# An antibody Fv against a DUF5329 protein

The antibody covered a surface made of helices, a short stretch of strand and neighbouring loops, where aromatic side chains and a methionine lay among several lysines. This surface belonged to a DUF5329 domain-containing protein from the gill symbiont of Solemya elarraichensis.

Target sequence: MEQVLKKAVNFSALIIVSSASAGLQPAEQEAIDHLLNFVSQTDCKINRNGSYHDGPEAVAHIQKKYDYFKDKIGSAEEFIDYSATKSAMSGKYYLVQCGQEEPGTTREWLLDELGNYRSRKN

Starting antibody: VH: EVQLLESGGDLIQPGGSLRLSCAASGVTLSKYYMSWVRQAPGKGLEWVSIILDSGETYYADSVKGRFTISRDNSKNTLYLQMHSLRAEDTAVYYCARSDDVKGMDVWGKGTTVTVSS VL: DIVMTQSPSFLSASVGDRVTITCRASQGIGFILAWYQQKPGKAPKLLIQAAGKLQSGVPSRFSGSGSGTEFTLTISSLQPEDFATYYCQQHASVPLTFGQGTKVEIK

Co-folded model of the target and the binder:
């Protein structure tokens, strides 16, 4: 009884993935790629373990963690939690400093951008 | 090939001082986290100290104030300076490489510290 | 501090047996857990990272699973070279902590 198929054009297609596959849905992969690009282009500084890094340095570190945890990551939110939230060994949260504003966490910063991205896609 | 080689273990009396060294080859230590882990005879593994790639350091409570981890980037060598040694510091001391995502994927062979009167 | 508790502390097994070792964390650590093998007189060797990711060169009879606070290491068919002590370790926060170890001996 398959009524779906209304087709793949112009509808938000439901991603159909077997739960046994460790794969990421295409829409989630696109969101993760957006977040990586967002970090790489930022003028903000990322504090990791007390040291400040620019966008390219920060994204290189986050990419390394993403590659390491890739088979555990099933969503953009999990990407943020595992790759861009805190140092595993020290337990310190990554901070982002934009201009003269109070630093916030990279987790909140990236969750905000994820929401903006998803709103623009609709 | 990445290799770590500890040295400086010795027999010493309580209250004494020692400095352990860990010479690295095939890797730039300052790009990684480096730990000292010890194992008393017949006992399990005990983390002692870590220095992060940023240079920030942390210590187990049992050694805080007595031990200092440091790194000489020009010699690619990790150190553990130990003061006020006690009998319970008797152990094989390993250096080990890790990073933010990896566990300790490279270990040295260990150096033995014996604190006995 | 996050306390890591292994069970059992000691087990006796025969070649070919399936062996399961459990590790419990006192606080959630996600899957930031490693397993090490140590043979007498040798340094520990990393077997598994991220609770289930095998290191290069580790035989496929080793597997790991779990997240949060409960983790297992399984050896599907024990071989003579697998008689050793096994440690779990969290590296989600300092101080880094190891389980007390599980010694696997030949029956």
């Amino acid at each position: 009884m398959e009524q779906v198929l209304k087709k793949a054009v112009n509808f938000s297609a439901l991603i159909i993935v077997s739960s046994a596959s460790a794969g990421l849905q295409p829409a989630e992969q696109e969101a993760i790629d957006h977040l990586l690009n967002f970090v790489s282009q930022t003028d903000c500084k990322i504090n990791r373990n007390g040291s400040y890094h620019d966008g390219p340095e920060a994204v290189a570190h986050i990419q390394k963690k993403y590659d390491y945890f890739k088979d555990k990551i099933g969503s953009a939110e999990e990407f943020i939690d595992y790759s861009a939230t805190k140092s595993a060994m020290s337990g310190k949260y990554y901070l982002v400093q934009c201009g003269q504003e109070e630093p916030g966490t990279t987790r909140e910063w990236l969750l905000d951008e994820l929401g903006n991205y998803r709103s623009r896609k609709n | 090939e990445v290799q770590l080689l500890e040295s400086g273990g010795d027999l010493i009396q309580p209250g004494g001082s020692l400095r352990l060294s860990c010479a690295a080859s095939g890797v730039t230590l300052s790009k990684y986290y480096m730990s000292w882990v010890r194992q008393a005879p017949g006992k399990g593994l005990e983390w002692v100290s870590i220095i992060l790639d940023s240079g920030e350091t942390y210590y187990a409570d049992s050694v805080k104030g007595r031990f200092t981890i440091s790194r000489d980037n020009s010699k690619n060598t990790l150190y553990l300076q130990m003061h006020s040694l006690r009998a319970e510091d008797t152990a094989v001391y390993y250096c080990a490489r890790s990073d933010d995502v990896k566990g300790m994927d490279v270990w040295g062979k260990g150096t033995t510290v014996t604190v006995s009167s | 501090d996050i306390v890591m508790t292994q069970s059992p502390s000691f087990l006796s097994a025969s070649v070919g047996d399936r062996v399961t070792i459990t590790c419990r964390a006192s606080q959630g650590i996600g899957f930031i857990l490693a397993w090490y093998q140590q043979k007498p007189g040798k340094a520990p060797k990393l077997l598994i990272q991220a609770a289930g990711k095998l290191q290069s060169g580790v035989p496929s009879r080793f597997s790991g699973s779990g997240s949060g606070t409960e983790f297992t290491l399984t050896i599907s068919s024990l071989q003579p070279e697998d008689f050793a002590t096994y440690y779990c370790q969290q590296h989600a926060s300092v101080p880094l902590t190891f389980g007390q170890g599980t010694k696997v001996e030949i029956k």

All structures were predicted, and every statement about binding rests on a computed assessment of their interfaces, with nothing measured. Residues are numbered sequentially along each chain, without an antibody numbering scheme. Each variant was made from the best design so far, called the reference, and compared with it.

## The light chain at the aromatic patch and methionine loop

The light F31I mutation left the modelled interaction about as strong as in the starting antibody. In CDR-L1, Phe31 had rested against target Phe69, Lys72 and Tyr82, and the smaller isoleucine kept the first two contacts. Elsewhere, hydrogen bonds were both lost and gained. The starting design remained the reference.

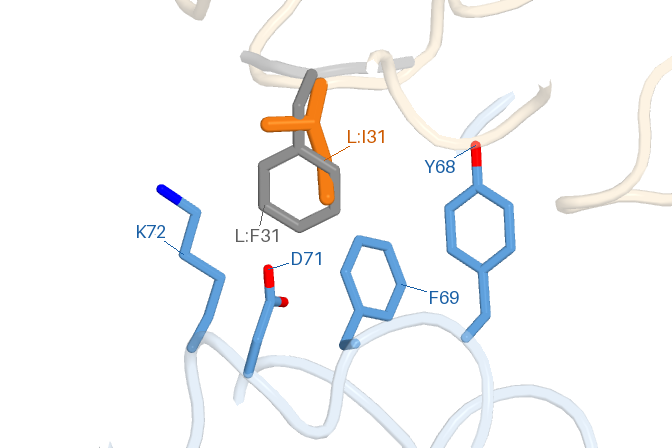
Light F31I near target Tyr68, Phe69, Asp71 and Lys72, with the old binder laid onto the new pose, the old side chain in gray, the new one in orange and target residues in blue. Here and below, any dashes link polar atoms that lie close in one sampled model; some don't hold up in repeat predictions, and the text doesn't count them.

Light H91N, in CDR-L3, was predicted to stabilize the complex. Histidine had packed against target Met89, whereas asparagine hardly reached it, so the local contacts did not explain the gain. Adjustments elsewhere may have contributed: heavy Asp100 and light Lys53 gained hydrogen bonds to the backbones of target Met89 and Asp67, respectively, although bonds to target Tyr94 and Tyr68 disappeared. This variant became the reference.

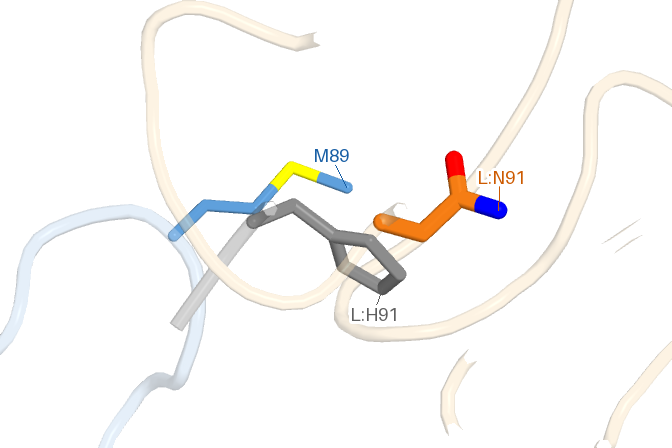
Light H91N beside target Met89.

With light I32L, the modelled interaction got weaker. Ile32 of CDR-L1 had touched both Tyr68 and Phe69, the aromatic patch on a target helix, but leucine reached only Phe69. Since the two side chains are isomers, the position of the branch probably mattered for the fit. Isoleucine was retained.

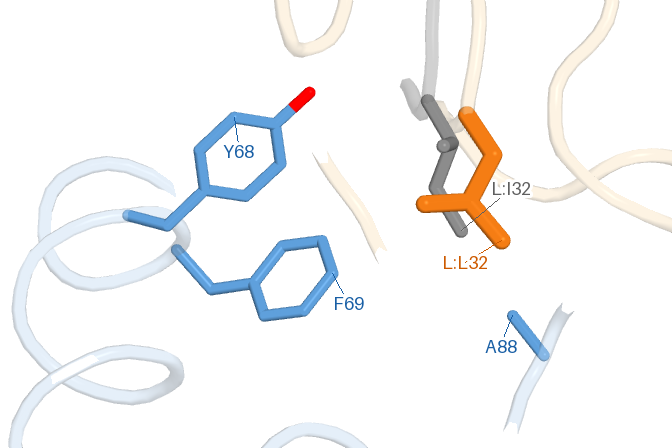
Light I32L with target Tyr68, Phe69 and Ala88.

## The heavy-chain side of the interface

Heavy Y33D was predicted to destabilize the complex severely and was discarded. In CDR-H1, Tyr33 had hydrogen-bonded to target Asn49 while lying against target Met89. The variant could not be placed reliably, so its contacts were unknown. A short, charged aspartate would plausibly lack both the reach and the nonpolar face of tyrosine.

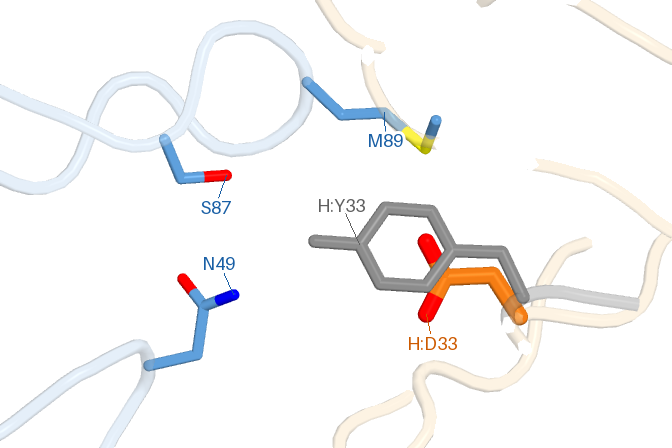
Heavy Y33D with target Asn49, Ser87 and Met89.

The heavy V101P mutation in CDR-H3 strengthened the modelled interaction. Proline preserved valine's packing against target Lys65, Tyr68 and Phe69 but gave up a backbone hydrogen bond to Tyr68. Elsewhere, heavy Leu52 met target Asn49 and light Val94 formed a backbone hydrogen bond with target Met89, while hydrogen bonds to target Asn49 and Ser87 were lost. Proline restricts backbone rotation and may have favored a loop shape suited to the helix. The reference now carried light H91N + heavy V101P.

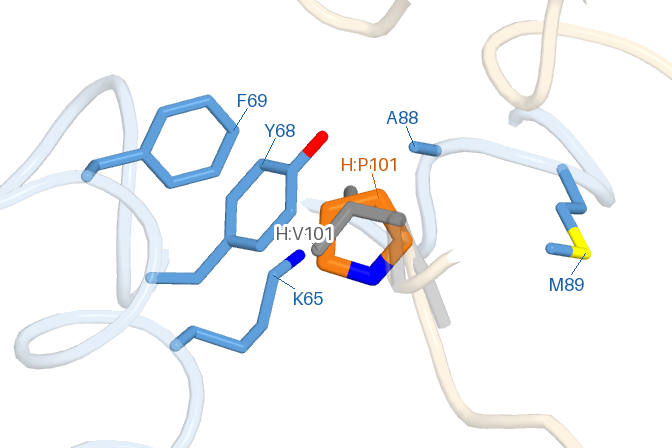
Heavy V101P among target Lys65, Tyr68, Phe69, Ala88 and Met89.

## CDR-L1 and CDR-L2 along the helix

Light K53R made no appreciable difference to predicted stability. Lys53 of CDR-L2 had hydrogen-bonded to the backbone of target Asp67. Arginine kept that bond, packed against target Tyr68, bonded to its backbone and formed a salt bridge with target Asp71. Packing lost elsewhere, at target Ser90 and Met89, may have offset these additions. Lysine stayed.

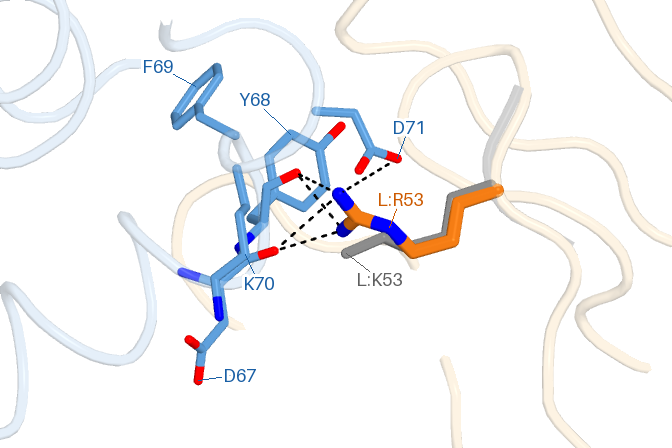
Light K53R alongside target Asp67, Tyr68 and Asp71.

Light F31I, tried on the current reference, was predicted to stabilize the complex. In this background Phe31 touched only target Lys72, whereas isoleucine reached Phe69 as well. The mutation thus added a hydrophobic contact that the starting antibody had already possessed, which may explain why its effect differed between the two backgrounds. It was carried forward.

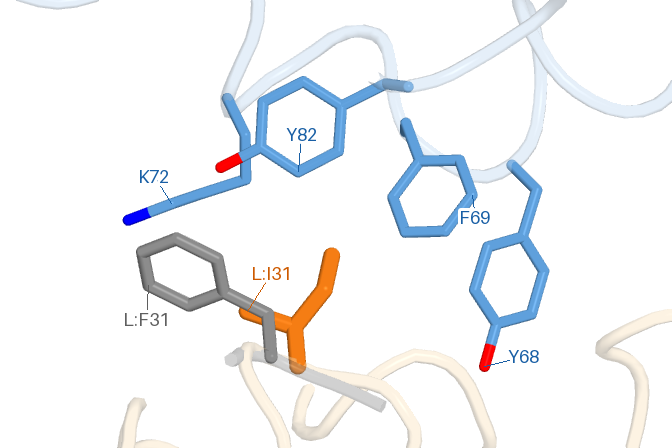
Light F31I with target Tyr68, Phe69, Lys72 and Tyr82.

The light A50R variant had a much weaker modelled interaction and was dropped. Ala50 of CDR-L2 had nestled against target Tyr68 and hydrogen-bonded to it through its own backbone. Arginine lost that bond but still touched the tyrosine, bonded to the backbones of target Asp67 and Tyr68, and paired with target Asp71. These added contacts did not account for the result; a long side chain may simply have disturbed a close fit.

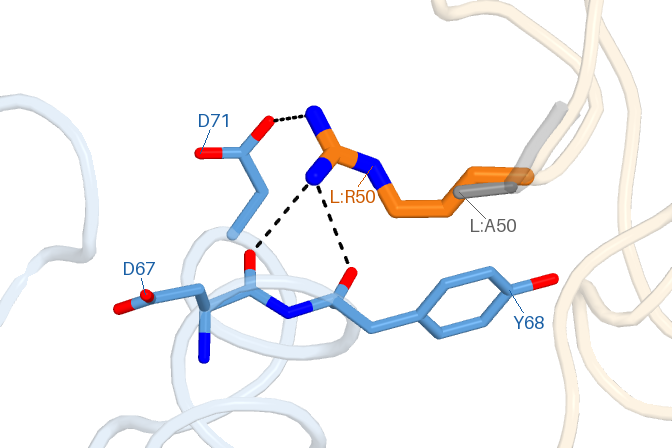
Light A50R beside target Asp67, Tyr68 and Asp71.

Light A50V was also predicted to destabilize the complex greatly. Valine touched target Phe69 but lost both the packing and the backbone hydrogen bond to Tyr68, and new packing elsewhere did not compensate. Two chemically different, larger residues had now removed the same bond, suggesting that alanine's small size let the backbone approach the tyrosine. The reference kept alanine.

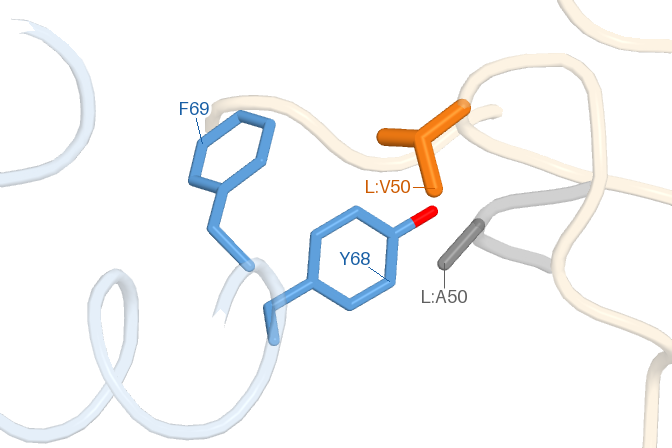
Light A50V with target Tyr68 and Phe69.

## Around the methionine loop

With light A92F in CDR-L3, predicted stability was essentially unchanged. Alanine had only grazed target Ala88 and Met89, and phenylalanine did no more despite its bulk. Heavy Asp100 and light Lys53 gained contacts elsewhere, but the ring apparently found no surface to cover. The mutation was not kept.

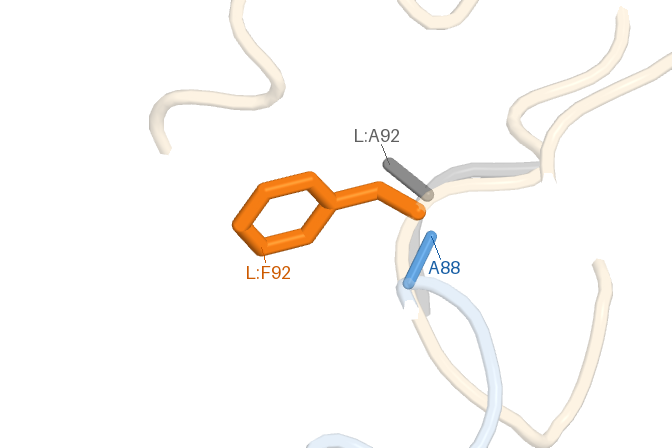
Light A92F near target Ala88.

Heavy I50L neither strengthened nor weakened the modelled interaction appreciably. Ile50 of CDR-H2 had packed against target Met89, which leucine scarcely touched. Light Asn91 picked up contact with that methionine, and light Lys53 bonded to the backbone of target Tyr68, possibly balancing the loss. The reference stood.

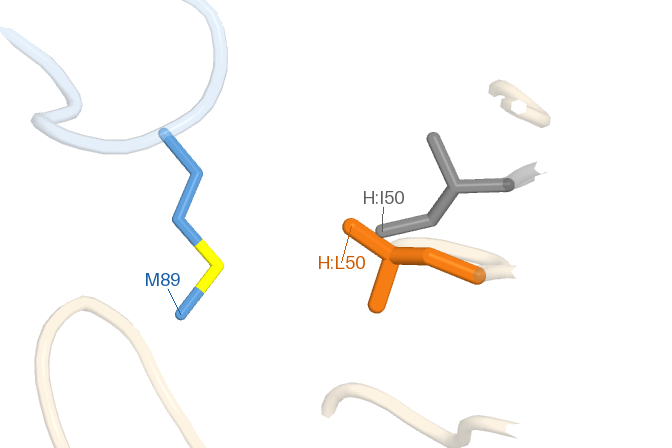
Heavy I50L beside target Met89.

## The light-chain rim

Light I31R made the modelled interaction far weaker and was rejected. Isoleucine had lain against target Phe69 and Lys72. Arginine kept the Lys72 contact and formed a salt bridge with target Asp71, but left Phe69. Losing hydrophobic packing while placing a positive charge beside a lysine probably outweighed the new ion pair.

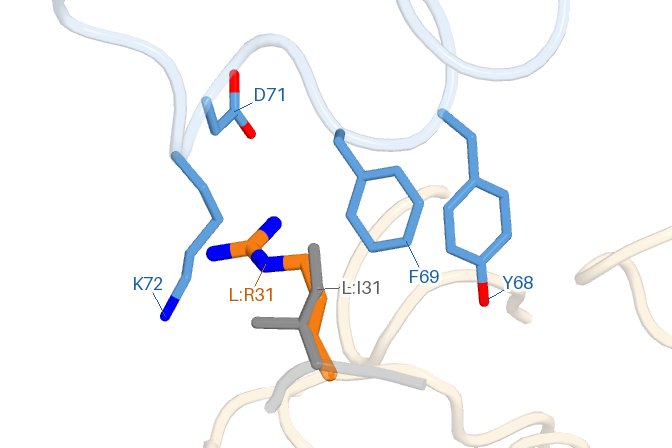
Light I31R with target Tyr68, Phe69, Asp71 and Lys72.

For light I31V, the complex was predicted to be about as stable as the reference. Valine, also hydrophobic and beta-branched, maintained the contacts with target Phe69 and Lys72. Across the residues tried here, reaching Phe69 seemed to matter more than exact size. Isoleucine remained in place.

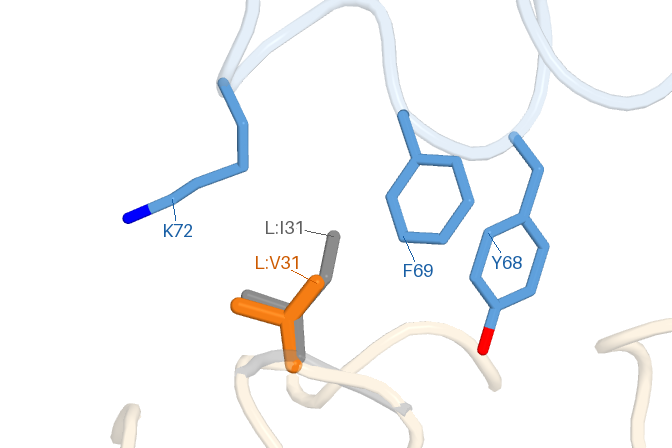
Light I31V near target Tyr68, Phe69 and Lys72.

The light L33F mutation had little effect on the modelled interaction and was not adopted. Both leucine and phenylalanine made only glancing contact with target Tyr68, suggesting that this CDR-L1 side chain contributed little directly. Contacts gained by heavy Asp100 and light Ile31 brought no clear benefit.

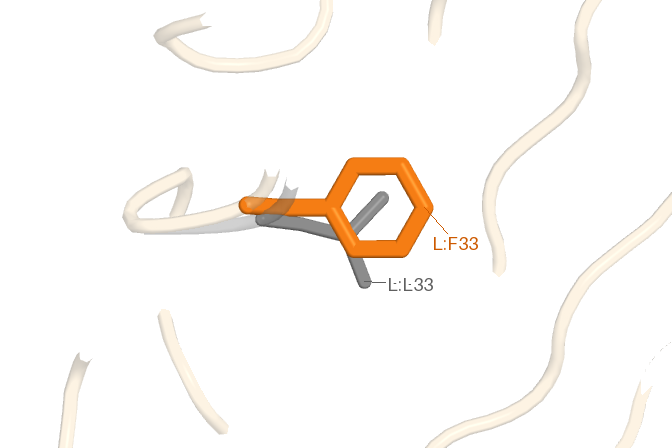
Light L33F, with no target residue close enough to be drawn.

Light G30D was predicted to stabilize the complex. Gly30 of CDR-L1 had made no consistent contact with the target. Aspartate formed a salt bridge with target Lys72 and both packed against and hydrogen-bonded to target Tyr82. Its carboxylate probably suited this pairing of a positive charge and a hydroxyl group, and no existing contact was sacrificed. This variant became the reference.

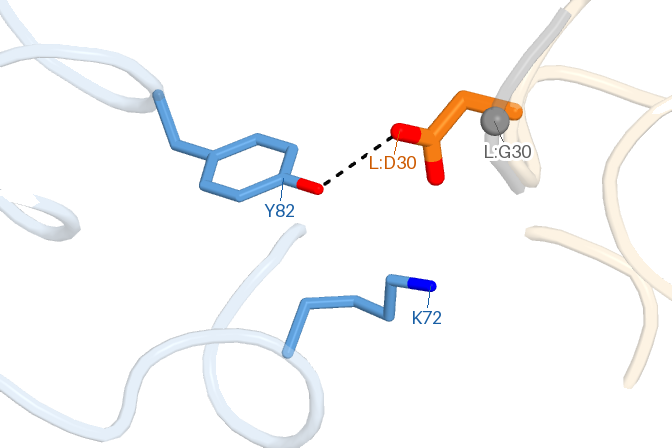
Light G30D with target Lys72 and Tyr82.

Light K53R, made in this new background, again left predicted stability about the same. Arginine preserved lysine's hydrogen bond to the backbone of target Asp67 and added the same contacts with target Tyr68 and Asp71 as before. This time nothing was lost elsewhere, so lost packing could not explain both results. The cost of desolvating and ordering arginine may have cancelled its gains. Lysine was retained.

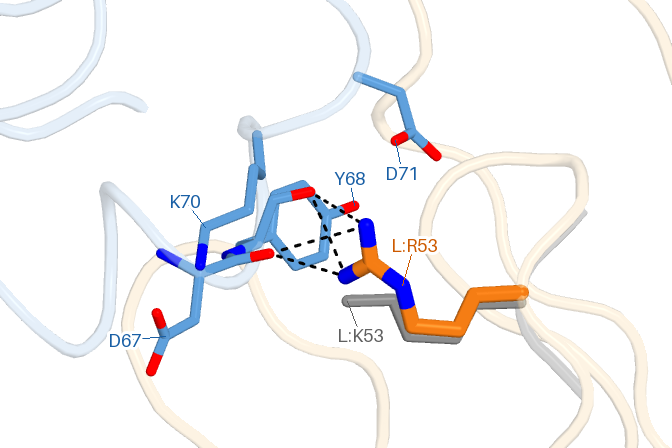
Light K53R beside target Asp67, Tyr68, Lys70 and Asp71.

## The interface as a whole

The best design combined light G30D + light F31I + light H91N + heavy V101P. Its modelled interaction was far stronger than that of the starting antibody, and its interface was predicted with confidence.

Final antibody: VH: EVQLLESGGDLIQPGGSLRLSCAASGVTLSKYYMSWVRQAPGKGLEWVSIILDSGETYYADSVKGRFTISRDNSKNTLYLQMHSLRAEDTAVYYCARSDDPKGMDVWGKGTTVTVSS VL: DIVMTQSPSFLSASVGDRVTITCRASQGIDIILAWYQQKPGKAPKLLIQAAGKLQSGVPSRFSGSGSGTEFTLTISSLQPEDFATYYCQQNASVPLTFGQGTKVEIK

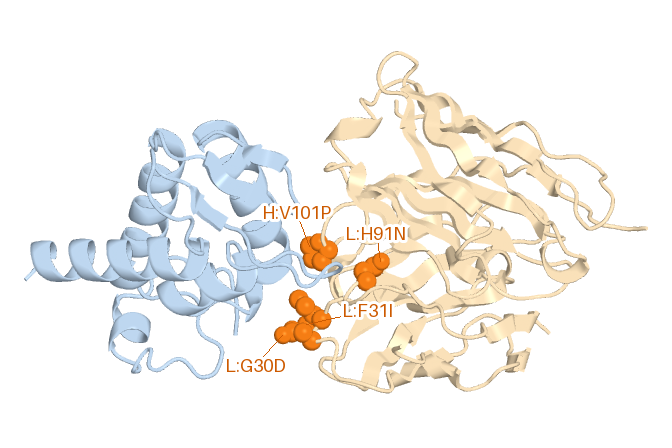
The whole final complex, with the target in pale blue, the binder in pale orange and side chains that differ from the start as orange spheres.

At target Tyr68 and Phe69, the predictions favored compact, closely fitting nonpolar residues: proline at heavy 101, isoleucine or valine at light 31, isoleucine at light 32 and alanine at light 50. Target Met89 was covered by heavy Tyr33, heavy Ile50 and light Leu96. There, tyrosine was strongly preferred to aspartate at heavy 33, leucine was tolerated at heavy 50, and asparagine was preferred to histidine at light 91.

Around these patches, acidic residues met the target's positive charges. Light Asp30 paired with target Lys72, while heavy Asp53, Glu56 and Asp100 paired with target Arg48, Lys92 and Lys65, respectively. Of these four positions, only light 30 was tested by mutation.

The predictions argued against enlarging light Ala50, changing light Ile32 to leucine, or putting arginine at light 31. No arginine that reached target Asp71 improved the modelled interaction, nor did added aromatic bulk at light 33 or 92. The favored binder kept its close fit to the aromatic patch and the methionine, and offered carboxylates to the basic residues around them.